Designing a nanobody against a DUF4326 domain-containing protein

A site built mostly from loops poses a mixed chemical problem. On this DUF4326 domain-containing protein, charged side chains and exposed backbone lie among small nonpolar patches. A binder must cover the nonpolar surface while supplying partners for the polar groups it shields from water.

Target sequence: MNRCRAVNLNKEPCDVVVMRPSKWGNPFPLRREEDREVVLDKYKNWLTEQIRTGNLTREDFKELEGKRLGCCCKPKLCHADILSYVANKLFEPSLDKLFDI

Starting nanobody (VHH) sequence: QVQLQESGGGLVQPGGSLRLSCAASGFTDSDAPMSWVRQAPGEGREWVSYINVDGSMIYYARSVKGRFTIARDNVKNTLYLLMDSLKSDDTAVYYCARIDIDPYTGDPDFHWGQGTQVTVSS

Here is the predicted structure of the unmutated complex.
């Protein structure tokens, strides 16, 4: 089974668009390059909360399993890298540990 | 300031077809990726389709793939959405969006049109 990965949708084909206003989109704009880490940390915390409250479920993440996630930022680090990491962890054999922590 | 105006919406029976247009006006840097987005009553906005500047990269939401076709005419600054095999689930206000991608950060900035109503009912 192929791993989920982030791609630049303007440079190569993607399977799922993860930009706004997709439910996967990063709600925190990146206005300056030096803010990239801070914005991605905000996104990580926001995504964690969406999972914890049930706004994004394991069922929702199934559409990402093994897919190319299209964003505009690659090869720079972006929210699609965070999404691909979570999707890959959710569909490993020990998924219950992710939700039990 | 770019202005976007959608047209071509209306009432249609299931299985029918519609063609939406989005005319862009305003100044300068006229070419950008564009998208169709829809909003059904009581729901959030749902992305429908995306086309890059030269039309070489085209994407569709799973719910419309195979039924909808996005196209653009950069000479006329017009975006199109050809909708076939329409279903009641397609009832929504359809918005066209221009997406200005920061060439340094890659962050998208969205400029929205006014919307056009599509109603699919028997």
């Amino acid at each position: 089974m192929n791993r989920c990965r982030a791609v630049n949708l303007n440079k190569e084909p993607c399977d799922v668009v993860v930009m706004r206003p997709s439910k996967w989109g990063n709600p925190f704009p990146l206005r300056r390059e030096e803010d990239r880490e801070v914005v991605l940390d905000k996104y990580k915390n926001w995504l964690t909360e969406q999972i914890r409250t049930g706004n994004l479920t394991r069922e929702d993440f199934k559409e990402l399993e093994g897919k190319r996630l299209g964003c505009c930022c690659k090869p720079k680090l972006c929210h699609a890298d965070i999404l691909s990491y979570v999707a890959n962890k959710l569909f490993e054999p020990s998924l219950d540990k992710l939700f039990d922590i | 300031q770019v202005q976007l105006q959608e047209s071509g919406g209306g009432l249609v029976q299931p299985g029918g077809s519609l063609r939406l247009s989005c005319a862009a006006s305003g100044f300068t840097d006229s070419d950008a990726p564009m998208s169709w987005v829809r909003q059904a009553p009581g729901e959030g906005r749902e992305w429908v389709s995306y086309i890059n500047v030269d039309g070489s990269m085209i994407y569709y939401a799973r719910s419309v793939k195979g039924r909808f076709t996005i196209a653009r005419d950069n000479v006329k600054n017009t975006l199109y959405l050809l909708m076939d095999s329409l279903k009641s689930d397609d009832t929504a206000v359809y918005y066209c969006a221009r997406i200005d991608i920061d060439p340094y950060t890659g962050d998208p900035d969205f400029h929205w049109g006014q919307g056009t109503q599509v109603t699919v009912s028997s």

Every complex described here is a computed model, and every binding outcome is a prediction rather than a measurement. Residues are numbered sequentially along each chain, not by an antibody scheme. Each round mutates the template, the best binder design so far.

Round 1. The P108->F variant's predicted affinity for the target decreases sharply. In the template, the backbone of P108 in CDR3 hydrogen-bonds to target R20. With phenylalanine, the binder cannot be placed reliably, so there are no new contacts to compare. Proline restricts backbone rotation, and its loss may change the shape of the loop. The starting design remains the template.

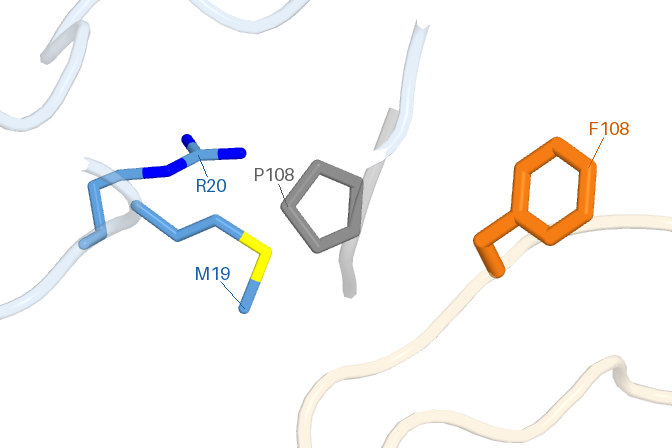
P108->F laid onto the template's pose near target M19 and R20, with the old side chain gray, the new one orange and target residues blue. Dashes in these pictures mark polar contacts in a single prediction; the text goes by what most predictions agree on, which may be fewer bonds.

Round 2. Should the binder carry M57->F and Y104->E, its affinity is predicted to rise. In CDR2, M57 touches target N10 and E12, whereas F57 covers the whole stretch from N10 to P13, plausibly because a flat ring offers more surface. In CDR3, E104 keeps the tyrosine's contact with target E33 and its backbone hydrogen bond to target K76. Binder W47 gains contacts with target M19 and R20, including a hydrogen bond to the M19 backbone, while binder V37, Y50 and Y59 give up some contact. This round alone cannot divide the credit, and both mutations enter the template.

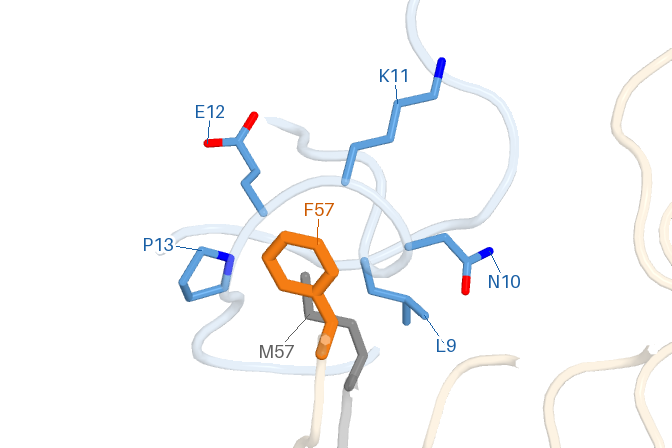
M57->F beside target L9, N10, K11, E12 and P13.

Round 3. In the model, Y59->R with D107->Y seems to hurt binding severely. Y59 in CDR2 rests on target C14, D15 and V17, and D107 in CDR3 forms a salt bridge with target R20. The variant docks differently, with R59 hydrogen-bonded to target N55 and Y107 against target K44, I82 and Y85. Either mutation could have unseated the original arrangement, and neither is kept.

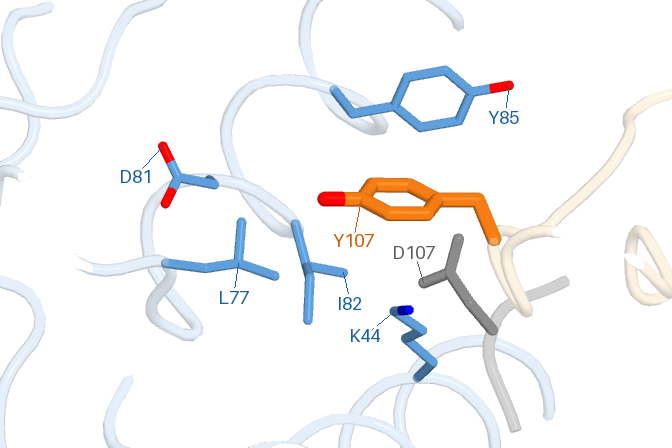
D107->Y near target K44, I82 and Y85, with the template laid onto the variant's pose.

Round 4. For the P108->F variant, now made on the updated template, predicted binding is far worse. Here P108 lies against target M19 as well as bonding to target R20, and phenylalanine again leaves no dependable placement. The mutations from round 2 apparently do not make up for losing the proline, which stays.

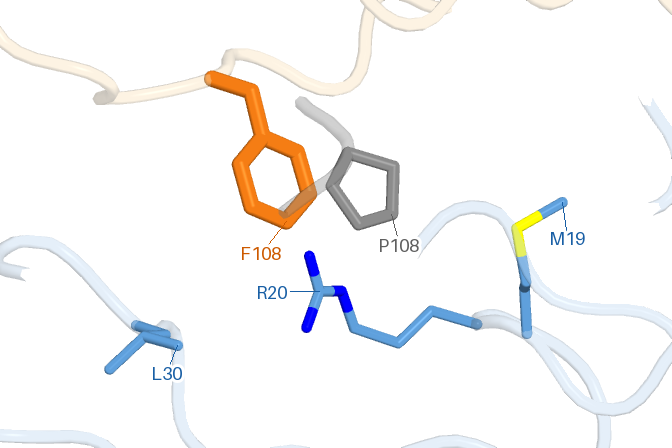
P108->F laid onto the template's pose near target M19, R20 and L30.

Round 5. The F57->E variant's computed affinity decreases greatly. The ring that covers target N10 to P13 is gone, and the binder moves to a pose where E57 forms a salt bridge with target R5. A carboxylate probably suits the original spot poorly, since it offers little nonpolar surface and would sit near target E12. The template keeps F57.

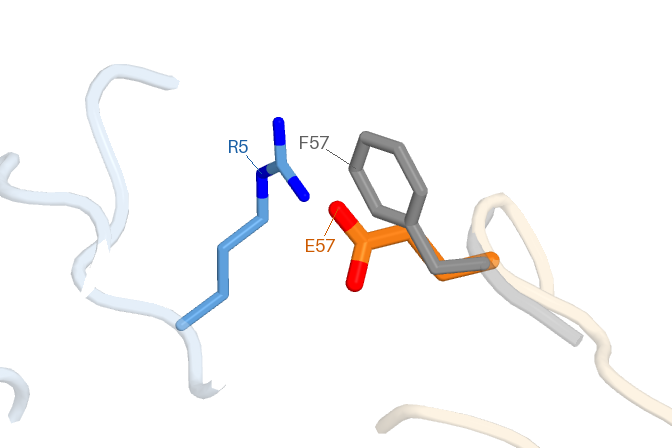
F57->E near target R5, with the template laid onto the variant's pose.

Round 6. Should the binder carry Y59->K and I101->F, its affinity is expected to fall steeply. In the template, Y59 meets target C14, D15 and V17, while I101 in CDR3 meets target C72. The variant yields no trustworthy complex. Losing the tyrosine ring or crowding the CDR3 contact could each be responsible, and both mutations are dropped.

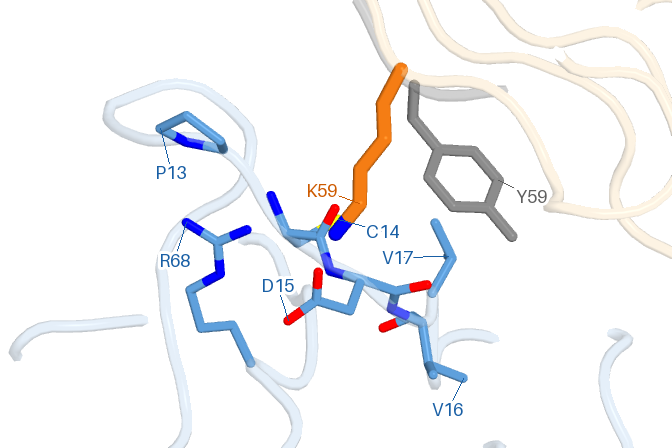
Y59->K laid onto the template's pose near target P13 to V17 and R68.

Round 7. N52->D seems to hurt modeled binding badly. N52 in CDR2 touches target N10, and with aspartate the binder's position becomes uncertain. The two side chains are nearly the same size, which suggests that the added charge or the lost amide hydrogen-bond donor is at fault. N52 is retained.

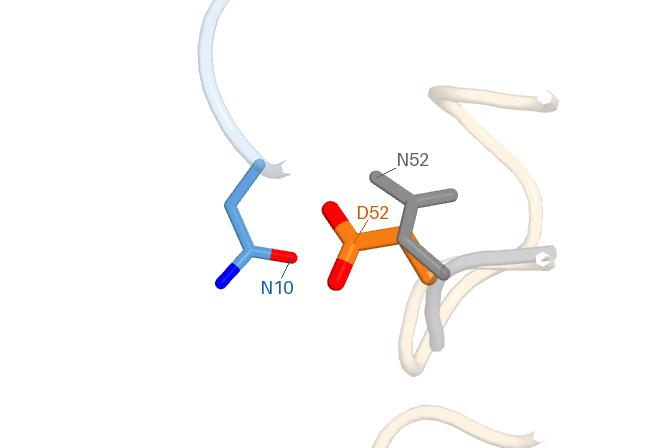
N52->D beside target N10.

Round 8. For the D107->E variant, the interface is predicted to bind better. Like aspartate, glutamate forms a salt bridge with target R20, lies against target P29 and L30, and hydrogen-bonds to the L30 backbone. Binder T105 loses its own bond to that backbone, and binder P108 loses contact with target M19, so the contacts do not explain the gain. The extra methylene may let the carboxylate reach its partners with less strain. E107 joins the template.

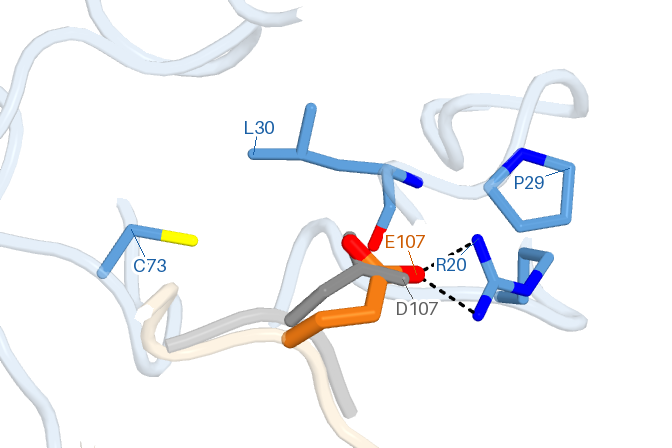
D107->E among target R20, P29, L30 and C73.

Round 9. The P108->R variant's predicted affinity drops sharply. In place of a complex with the proline's backbone bonded to target R20, there is no convincing pose. Repulsion between the arginines may contribute, but neutral phenylalanine also fares badly, so loss of proline is the simpler explanation. The template is unchanged.

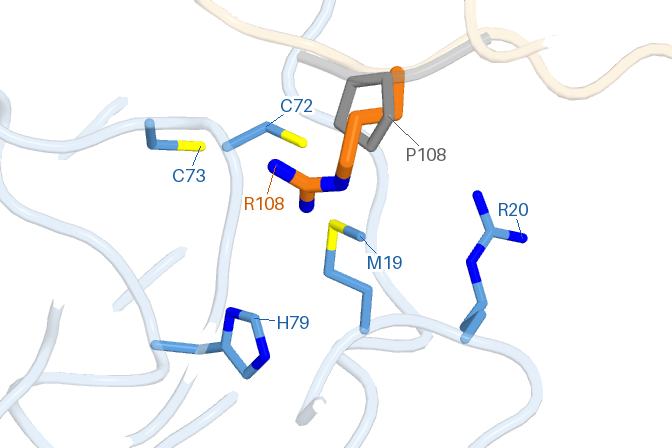
P108->R near target M19, R20, C72, C73 and H79.

Round 10. Should the binder carry Y50->M, its computed affinity falls. Y50 in CDR2 contacts target L9, N10 and M19 and hydrogen-bonds to N10. Methionine reaches only target L9 and V17, and binder N52 also loses touch with target N10. The spot seems to favor a side chain that combines nonpolar surface with a polar tip, and Y50 stays.

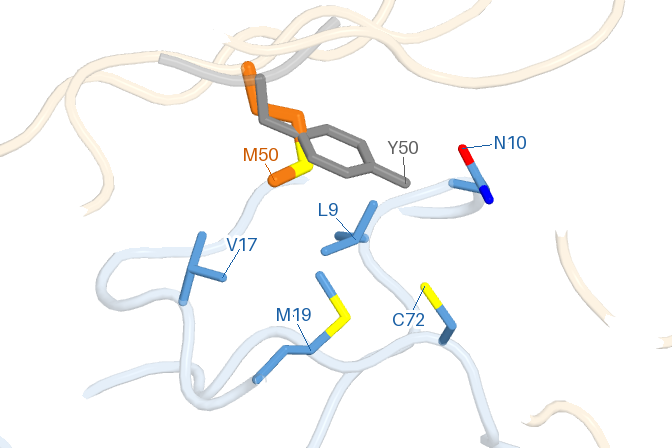
Y50->M among target L9, N10, V17 and M19.

Round 11. P108->G seems to do great harm to predicted binding. Glycine only grazes target R20, without the proline's backbone hydrogen bond, and binder F110 loses its R20 contact too. Glycine cannot crowd its neighbors, so bulk alone does not account for the results at this position. More likely, the proline ring holds CDR3 in a shape that presents its backbone to the target. P108 remains.

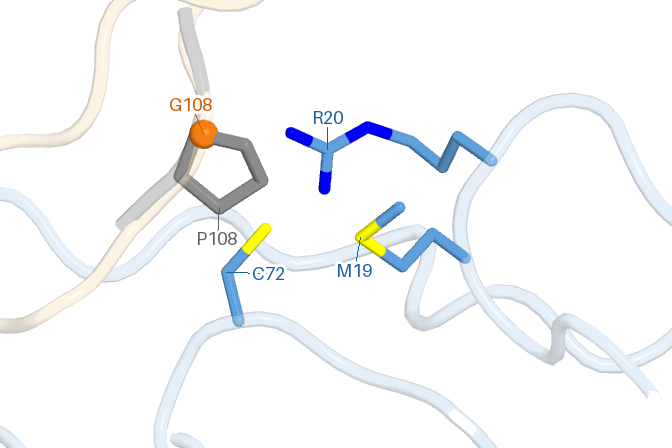
P108->G near target M19, R20 and C72.

Round 12. For the G106->E variant, the modeled interface binds about as well as before. G106 in CDR3 makes only glancing contact with target C72 and C73, while glutamate rests against target C73 and K76. No salt bridge to the lysine appears, and the added contact may merely repay the cost of ordering a flexible side chain. The template keeps G106.

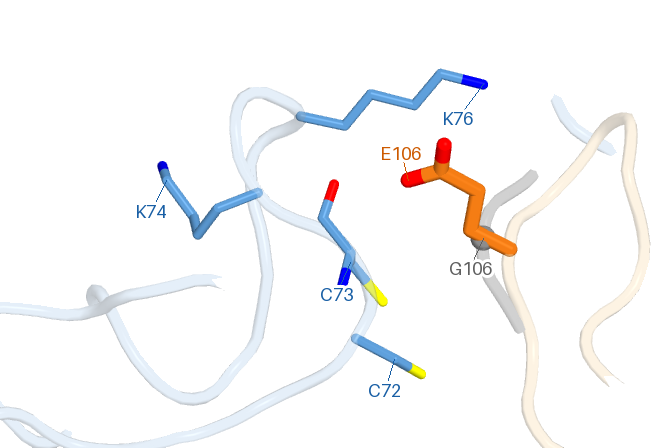
G106->E beside target C72, C73, K74 and K76.

Round 13. With E104->Y and P108->E, the variant's predicted affinity decreases greatly. Position 104 keeps its backbone bond to target K76. E108 keeps the bond to target R20 and adds contact with target M19 and C72. However, binder Y50 and N52 lose packing against target N10, as does binder F110 against target R20. Earlier rounds cast suspicion on the proline's removal, though the two effects are not separated here. Neither mutation is kept.

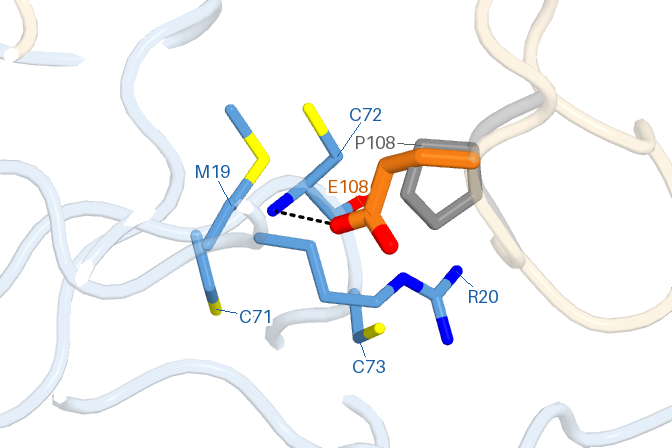
P108->E near target M19, R20 and C71 to C73.

Round 14. Should the binder carry the reversion F57->M, its affinity is expected to fall a long way. Coverage of target N10 to P13 shrinks to E12 alone, and binder W47 loses its hold on target M19 and R20. Contacts regained by binder V37 and Y59 evidently do not compensate. Because E104 stays in place, this round isolates the value of F57, which is retained.

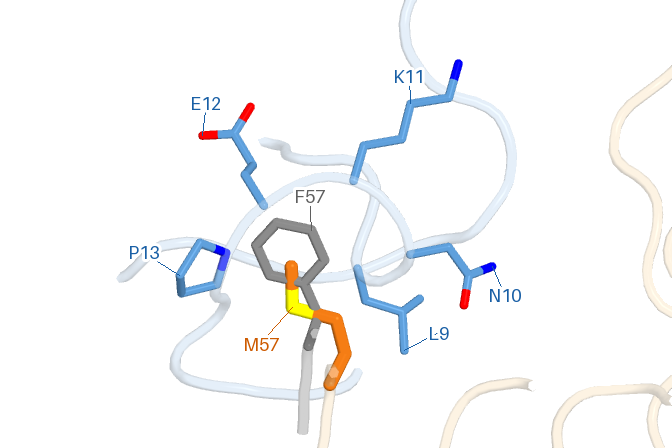
F57->M beside target L9 to P13.

Round 15. Together, E104->M and E107->F seem to weaken computed binding severely. M104 preserves the backbone bond to target K76. F107 lies against target F28, P29 and L30, but cannot make the salt bridge to R20 or the hydrogen bond to L30. Binder W47 also loses target M19 and R20. The missing carboxylate at 107 is the likelier cause, although it is not tested alone. The template stands.

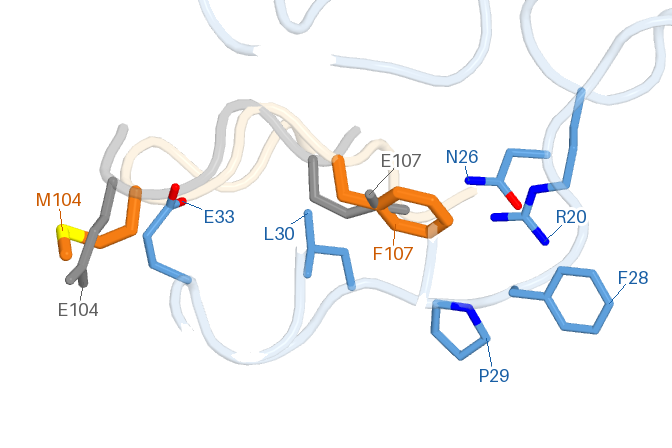
E107->F and E104->M near target R20, F28, P29, L30 and E33.

Round 16. For the variant with P33->S and E107->T, the interface is predicted to bind far worse. In CDR1, S33 hydrogen-bonds to target N10, which proline hardly reaches. Short, neutral T107 keeps only a contact with target L30, and both the salt bridge and binder P108's bond to target R20 disappear. These losses probably outweigh the new bond, but the serine's own effect is unknown. Both mutations are discarded.

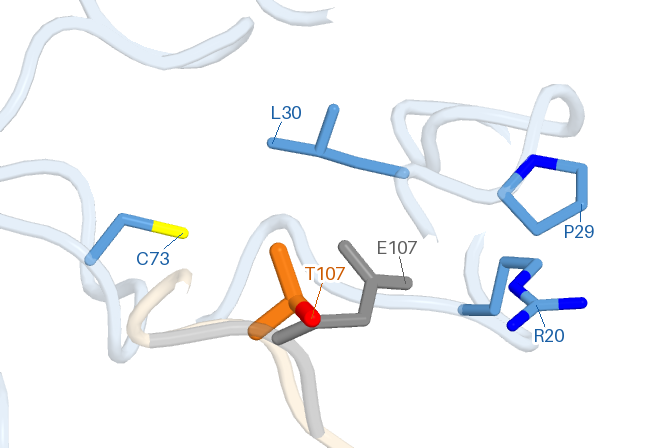
E107->T among target R20, P29, L30 and C73.

Round 17. The F110->Y variant's predicted affinity is roughly maintained. F110 in CDR3 contacts target M19 and R20. Tyrosine keeps the R20 contact and adds a hydrogen bond to that residue's backbone, while binder P108 loses its bond to R20. The exchange appears about even, and F110 stays.

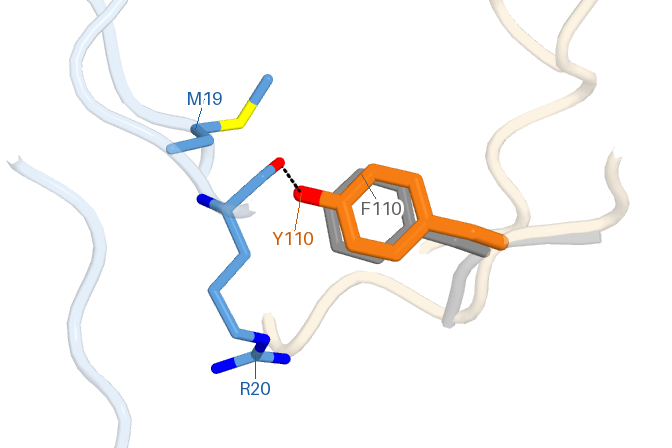
F110->Y beside target M19 and R20.

Round 18. Should the binder carry Y59->V, its modeled affinity falls. Tyrosine spans target C14, D15, V16 and V17, whereas valine touches only C14 and V17. Binder Y50 and N52 also lose packing against target N10. Valine seems too small to cover this stretch, and the template keeps Y59.

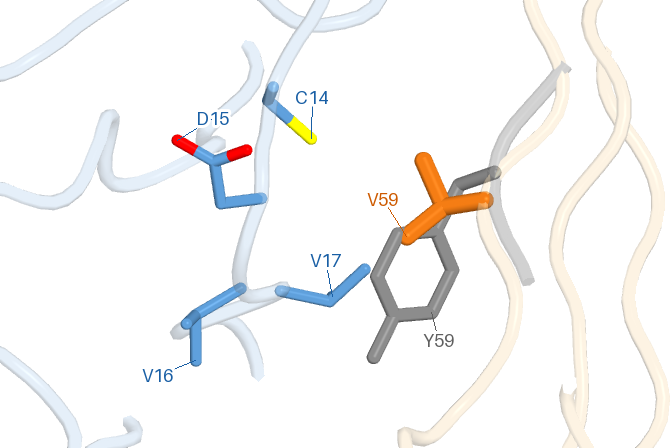
Y59->V beside target C14 to V17.

The best design is the template from round 8, carrying M57->F, Y104->E and D107->E. It is predicted to bind far better than the starting nanobody, with moderate confidence in its modeled interface.

Final sequence: QVQLQESGGGLVQPGGSLRLSCAASGFTDSDAPMSWVRQAPGEGREWVSYINVDGSFIYYARSVKGRFTIARDNVKNTLYLLMDSLKSDDTAVYYCARIDIDPETGEPDFHWGQGTQVTVSS

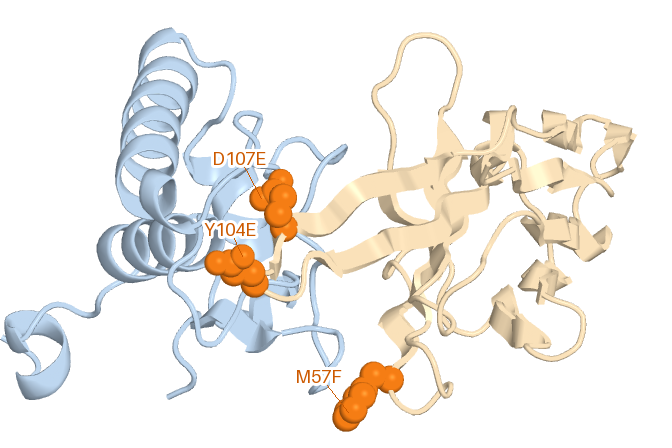
The final complex, with the target pale blue, the binder pale orange and the side chains that differ from the start as orange spheres.

The predictions favor a binder that engages two neighboring regions. Along target L9 to V17, they favor aromatic CDR2 side chains: F57 over N10 to P13, Y59 over C14 to V17, and Y50 bonded to N10, with neutral N52 alongside. Around target R20, they favor an acid at binder position 107, glutamate over aspartate, followed by proline at 108 and either phenylalanine or tyrosine at 110. Binder W47, never mutated here, spans the two regions. Binder position 106 tolerates glutamate, and position 104 bonds through its backbone with no established side-chain preference.

By the same predictions, the changes to avoid are replacing P108, removing the charge at 107, placing an acid at 52 or 57, and trading the CDR2 rings for smaller or more flexible side chains.